User: The target is an HTH arsR-type domain-containing protein from the Terrabacteria group: MYDNDDLTRILAATSDPVRLEIIFLLDHGDKMNVGQISSHFRLSRPAISHHLKVLKDAGVVRSEKSGQEIFYWLNFERVVLALRALADKIERNYLPYKTRE
The starting design is a 90-residue minibinder: MTLEEAFDAEARTESEREFGRILAPYVRALQRGQLERFVELQAEHGVPGLTVDEALDLLEFQLHQAFADDSPYLAEGLEIVEAARRLNRQ

In silico complex, binder last:
Amino acid sequence: MYDNDDLTRILAATSDPVRLEIIFLLDHGDKMNVGQISSHFRLSRPAISHHLKVLKDAGVVRSEKSGQEIFYWLNFERVVLALRALADKIERNYLPYKTRE
Amino acid sequence: MTLEEAFDAEARTESEREFGRILAPYVRALQRGQLERFVELQAEHGVPGLTVDEALDLLEFQLHQAFADDSPYLAEGLEIVEAARRLNRQ
């Protein structure tokens, strides 16, 4: 079960349109380097680098340096499980009240 | 070879060369103790609104993108960032 601080970090990191688009680039399971990611945006490389740092610090993406290349991929389990836990918690607590309408 | 020159020399693609051209002034500003100028430069290149510490953390992240782990220029760049952190705490 994810705690509230963990969920808050993940939600904050995903609440930006650019960061969501980066997540969608990575949701096919492919590892992509900064150049490949940057090629999908009209933003400066420093700006893309900043978005990647925010995602990495929140644990939304992982990275590995191989030689001089840094590759990024989605931390699928962390993101999906955290979001599902939130959805399940809300549904579990809300459903008893639904029949009172 | 200077750290500024190393950005260009170690770049393998035009994207990396352009990145280095952007980062070199950041390093120069820090070497001169110009923390406010450094933050302004980050904003000029699309990253506005950072505190000094946040901008320094970002530069550290960016330096790892610019240089291999065993590069002496990465080590030099990281030392400049740490010196700037100490200056900011004063």
Where do they meet?

Expert: The site centers on a target helix bearing R45, P46, A47, S49, H50, L52, K53 and K56. Around it lie the target's V34, strand residues K65, E69, I70 and Y72, and loop residues S44, G67 and Q68. Every structure and effect here is a prediction, with no binding measurements behind it.

User: Each step mutates the parent, the best design so far. What does S15->T + F19->Y do in the binder's helix 2?

Expert: It ranks worse. Position 15 loses its hydrogen bond to target R45. The tyrosine still lies against R45 and hydrogen-bonds to target S49, but gives up target P46. Either mutation could be responsible.

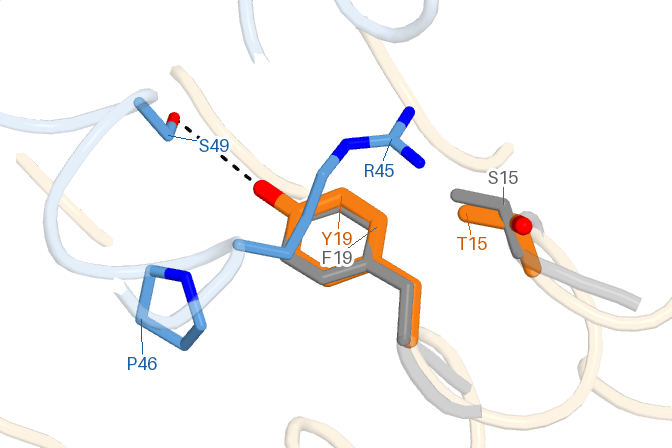
S15->T + F19->Y near target R45, P46 and S49, with old side chains gray, new ones orange and target residues blue. Here and below, any dashes link polar atoms that lie close in one sampled model; the text goes by what most predictions agree on, which may be fewer bonds.

User: What about D57->T in helix 4?

Expert: It ranks far worse, and no reliable binding pose emerges. D57 only grazes target K53, so contacts explain little. Threonine's branched side chain may suit the helix poorly.

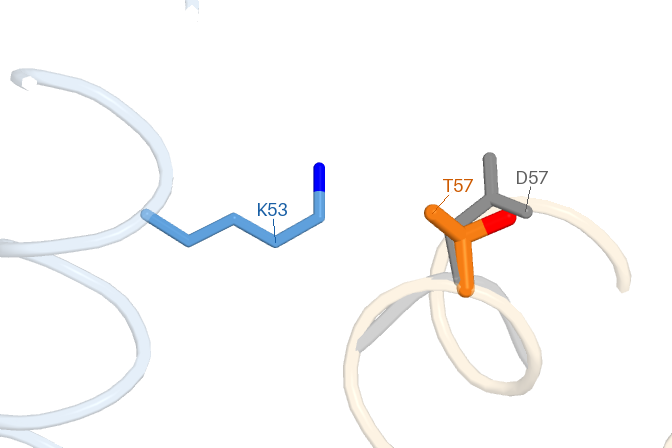
D57->T beside target K53.

User: And S15->D + E79->A, in helices 2 and 5?

Expert: The pair is predicted to be beneficial and becomes the parent. The hydrogen bond from position 15 to target R45 becomes a salt bridge, while position 79 has no stable target contact before or after. Pairing opposite charges is the likely gain, though neither mutation is tested alone.

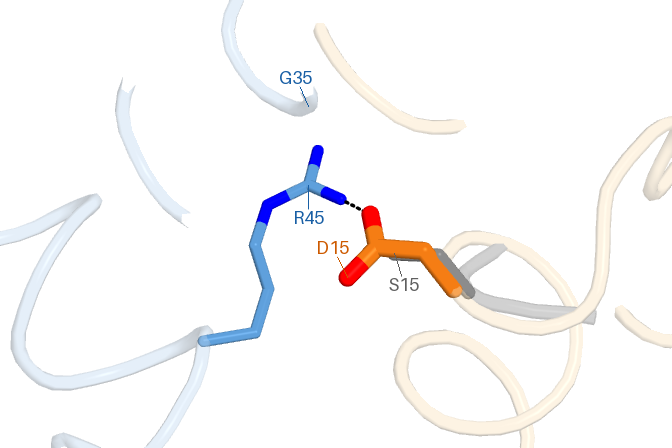
S15->D with target G35 and R45.

User: How does V47->A + D57->A fare, in a loop and helix 4?

Expert: It ranks worse. Valine rests on target P46 and H50, whereas alanine reaches only H50, and binder H45 also slips off P46. Position 57 still just brushes target K53. Thinner cover over the proline may be the cost.

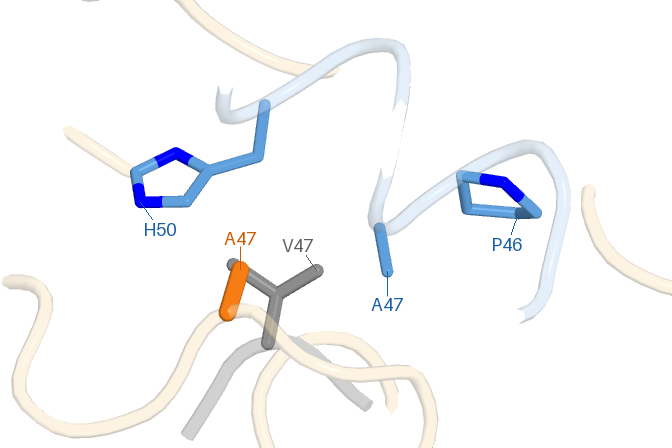
V47->A with target P46, A47 and H50.

User: What of F67->V, in the loop after helix 4?

Expert: It is predicted to diminish binding. Both residues make the same backbone hydrogen bond to target K65, so the contacts leave this unexplained.

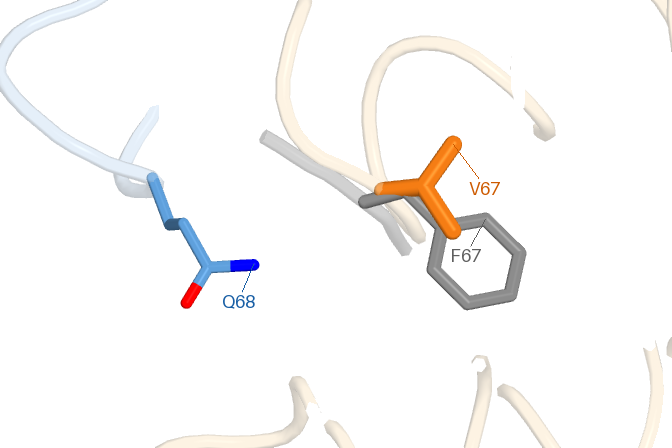
F67->V near target Q68.

User: And F61->L in helix 4?

Expert: This ranks far worse, with no dependable pose. The phenylalanine lies against target L52, K53 and Y72. Leucine is also hydrophobic, but probably cannot replace a broad, flat ring on that surface.

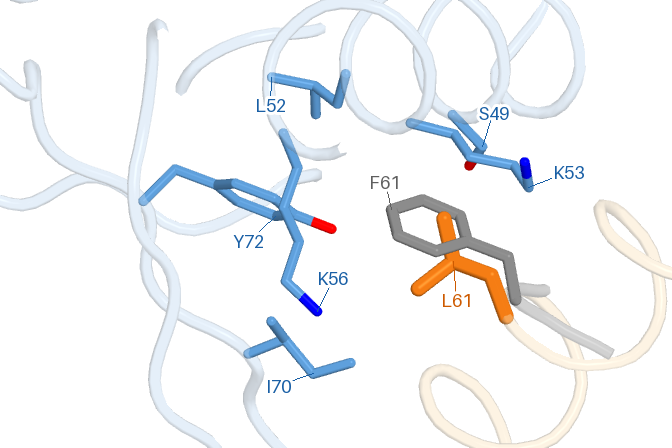
F61->L among target S49, L52, K53, K56, I70 and Y72.

User: What happens with R12->A + Q62->A, in the first loop and helix 4?

Expert: The pair is predicted to be strongly deleterious, and the model cannot place the binder confidently. In the parent, R12 hydrogen-bonds to and lies against target Q68, while Q62 skims target P46 and S49. Alanine probably lacks the reach for either role, but the blame cannot be divided.

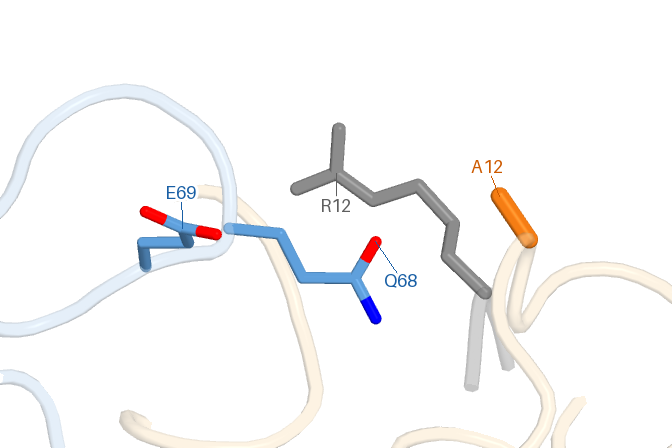
R12->A with target Q68 and E69, overlaid on the parent's pose.

User: How about Q65->E in helix 4?

Expert: It ranks better and is carried forward. Glutamate keeps the hydrogen bond to target S49 and the contact with target I70, and turns a hydrogen bond to target R45 into a salt bridge. That charge pair apparently outweighs losing its contact with target V34, and binder F61's with target Y72.

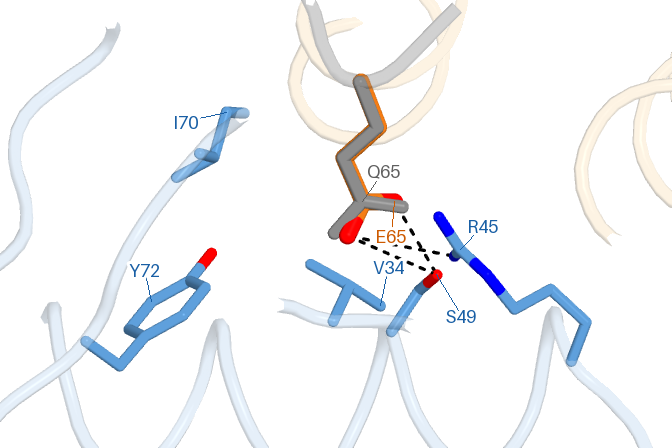
Q65->E with target V34, R45, S49, I70 and Y72.

User: And Q62->V + E65->Y, both in helix 4?

Expert: Predicted binding drops sharply, and the pose becomes uncertain. Q62 sits against target S49 in the parent, and tyrosine cannot reproduce E65's salt bridge to target R45. Both mutations may contribute.

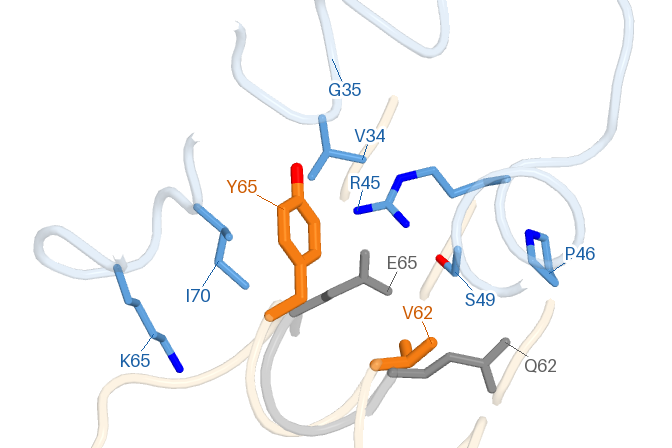
Q62->V + E65->Y near target R45, P46, S49 and I70, overlaid on the parent's pose.

User: What does E10->P + E65->L do, in helices 1 and 4?

Expert: It ranks far worse. Leucine nestles against target V34 and I70 but forms neither the salt bridge to target R45 nor the hydrogen bond to target S49. Position 10 also loses its backbone hydrogen bond to target Q68. Hydrophobic contact seems a poor trade for these polar links.

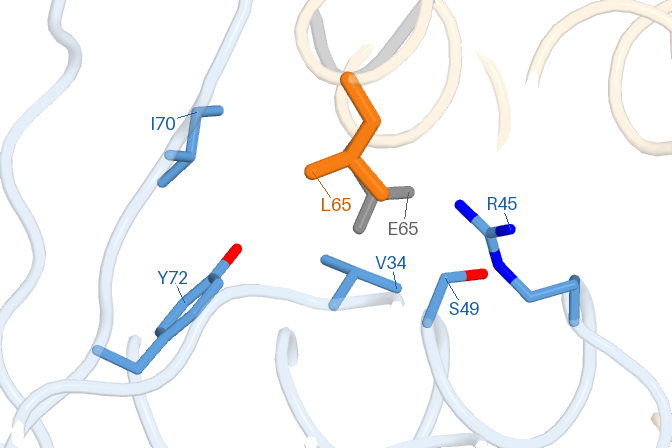
E65->L with target V34, R45, S49, I70 and Y72.

User: What about the loop mutations R12->E + L50->V?

Expert: They are predicted to be deleterious. Glutamate hardly reaches target Q68, which arginine hydrogen-bonds to, and it may be repelled by target E69. Binder position 50 loses its faint contact with target H50, and binder V47 leaves target P46.

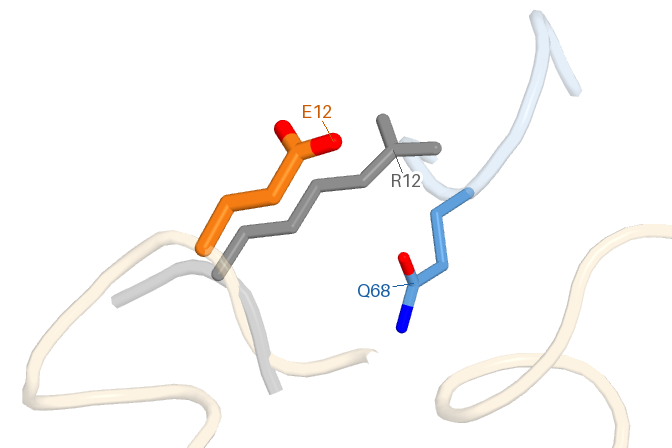
R12->E beside target Q68.

User: And V47->Y, in the loop after helix 3?

Expert: It ranks worse. Tyrosine keeps valine's contacts with target P46, A47 and H50, and adds hydrogen bonds to the backbone of the first two. However, binder H45 loses target S44 and P46, and binder F61 loses target S49, suggesting that the larger ring displaces its neighbors.

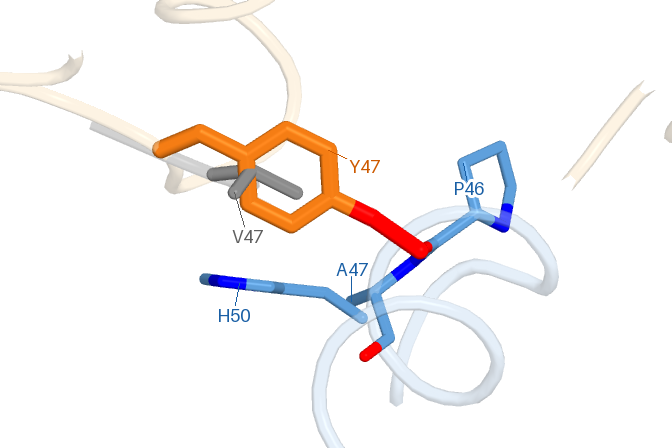
V47->Y with target P46, A47 and H50.

User: How does L58->A + E65->P fare in helix 4?

Expert: This is predicted to diminish binding greatly, leaving no trustworthy pose. Alanine removes most of the side chain that covers target H50. Proline removes the charge facing target R45 and may also distort the helix.

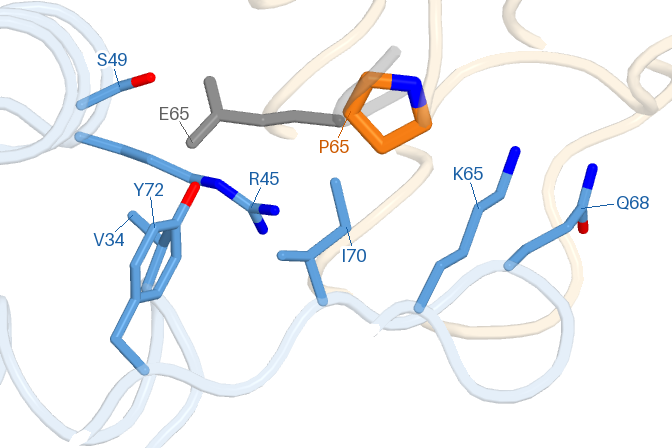
E65->P with target V34, R45, S49 and I70.

User: What of P25->T + Q62->M, in helices 2 and 4?

Expert: Together they are predicted to boost binding, giving a new parent. Methionine keeps glutamine's contact with target S49 and extends to target P46, although binder H45 leaves that proline. A flexible, nonpolar chain plausibly suits this spot. Position 25 has no lasting target contact either way, but threonine might help the binder's own helix, so the credit stays with the pair.

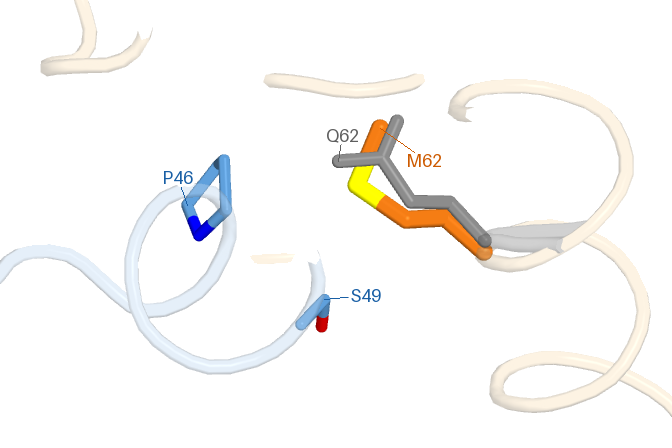
Q62->M with target P46 and S49.

User: And M62->L + E65->V in helix 4?

Expert: The design ranks far worse, with no convincing pose. Valine cannot make E65's polar bonds to target R45 and S49, and leucine may fit target P46 and S49 less well than methionine.

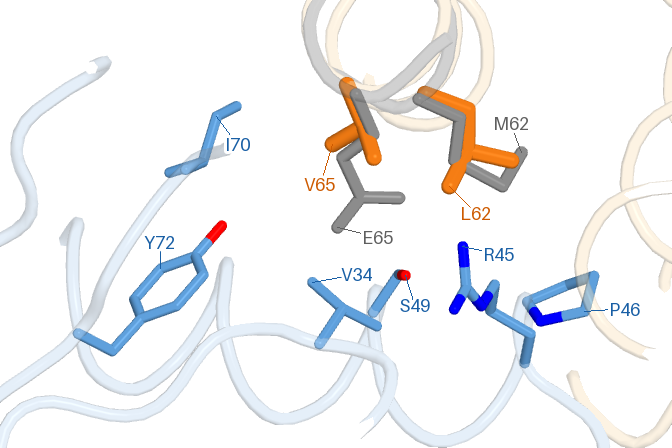
M62->L + E65->V with target V34, R45, P46, S49 and I70.

User: What does E65->Y do alone?

Expert: It is predicted to be strongly deleterious. Tyrosine lies against target V34 and I70, but the salt bridge to target R45 and the hydrogen bond to target S49 disappear. Losing glutamate here may therefore account for much of the drop in the paired steps that replace it.

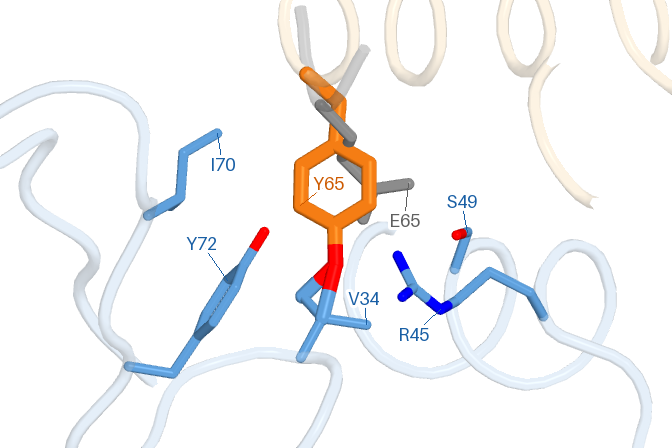
E65->Y with target V34, R45, S49, I70 and Y72.

User: And R12->L + F61->Y, in the first loop and helix 4?

Expert: It ranks worse. In this parent R12 forms a salt bridge with target E69, while leucine makes no stable contact. Tyrosine keeps target K53 and hydrogen-bonds to target Y72, but loses target S49 and L52. Backbone hydrogen bonds from binder E10 and A66 to target Q68 also vanish.

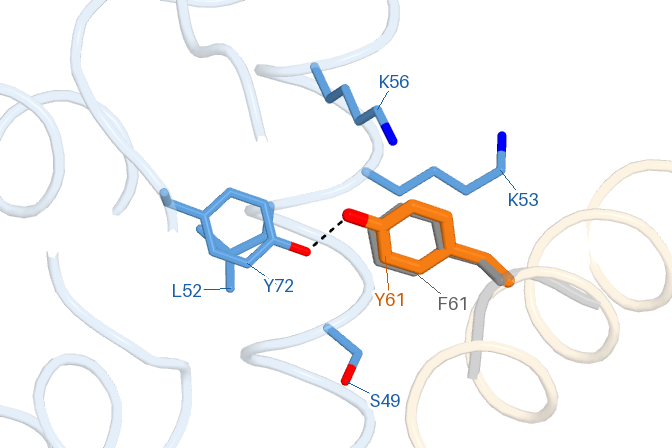
F61->Y with target S49, L52, K53, K56 and Y72.

User: Which design comes out best?

Expert: The one carrying S15->D + P25->T + Q62->M + Q65->E + E79->A. It ranks far better than the start, with a confidently predicted interface.
Its sequence is: MTLEEAFDAEARTEDEREFGRILATYVRALQRGQLERFVELQAEHGVPGLTVDEALDLLEFMLHEAFADDSPYLAEGLAIVEAARRLNRQ

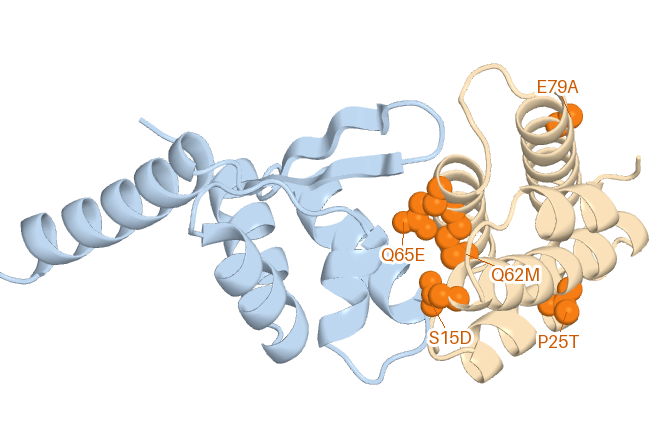
The final complex, with the target pale blue, the binder pale orange and side chains that differ from the start as orange spheres.

User: What does this target want from a binder?

Expert: The predictions favor negative charge around target R45, supplied by binder D15 and E65. The evidence is clearest for E65, which also hydrogen-bonds to target S49.

They also favor well-fitted nonpolar cover along the target's central helix: binder F19, I22, V47 and M62 over P46, binder V47 and L58 over H50, and binder F61 against S49, L52 and K53. At the edge, binder R12 pairs with target E69 and binder D69 with target K65, while backbone hydrogen bonds hold target S44, K65 and Q68.

The predictions disfavor nonpolar or aromatic residues at binder position 65, leucine at 61, tyrosine at 47, threonine at 57 and valine at 67. Replacing R12 also ranks worse each time, though always alongside another mutation. An added hydrogen bond is not enough when existing packing is lost.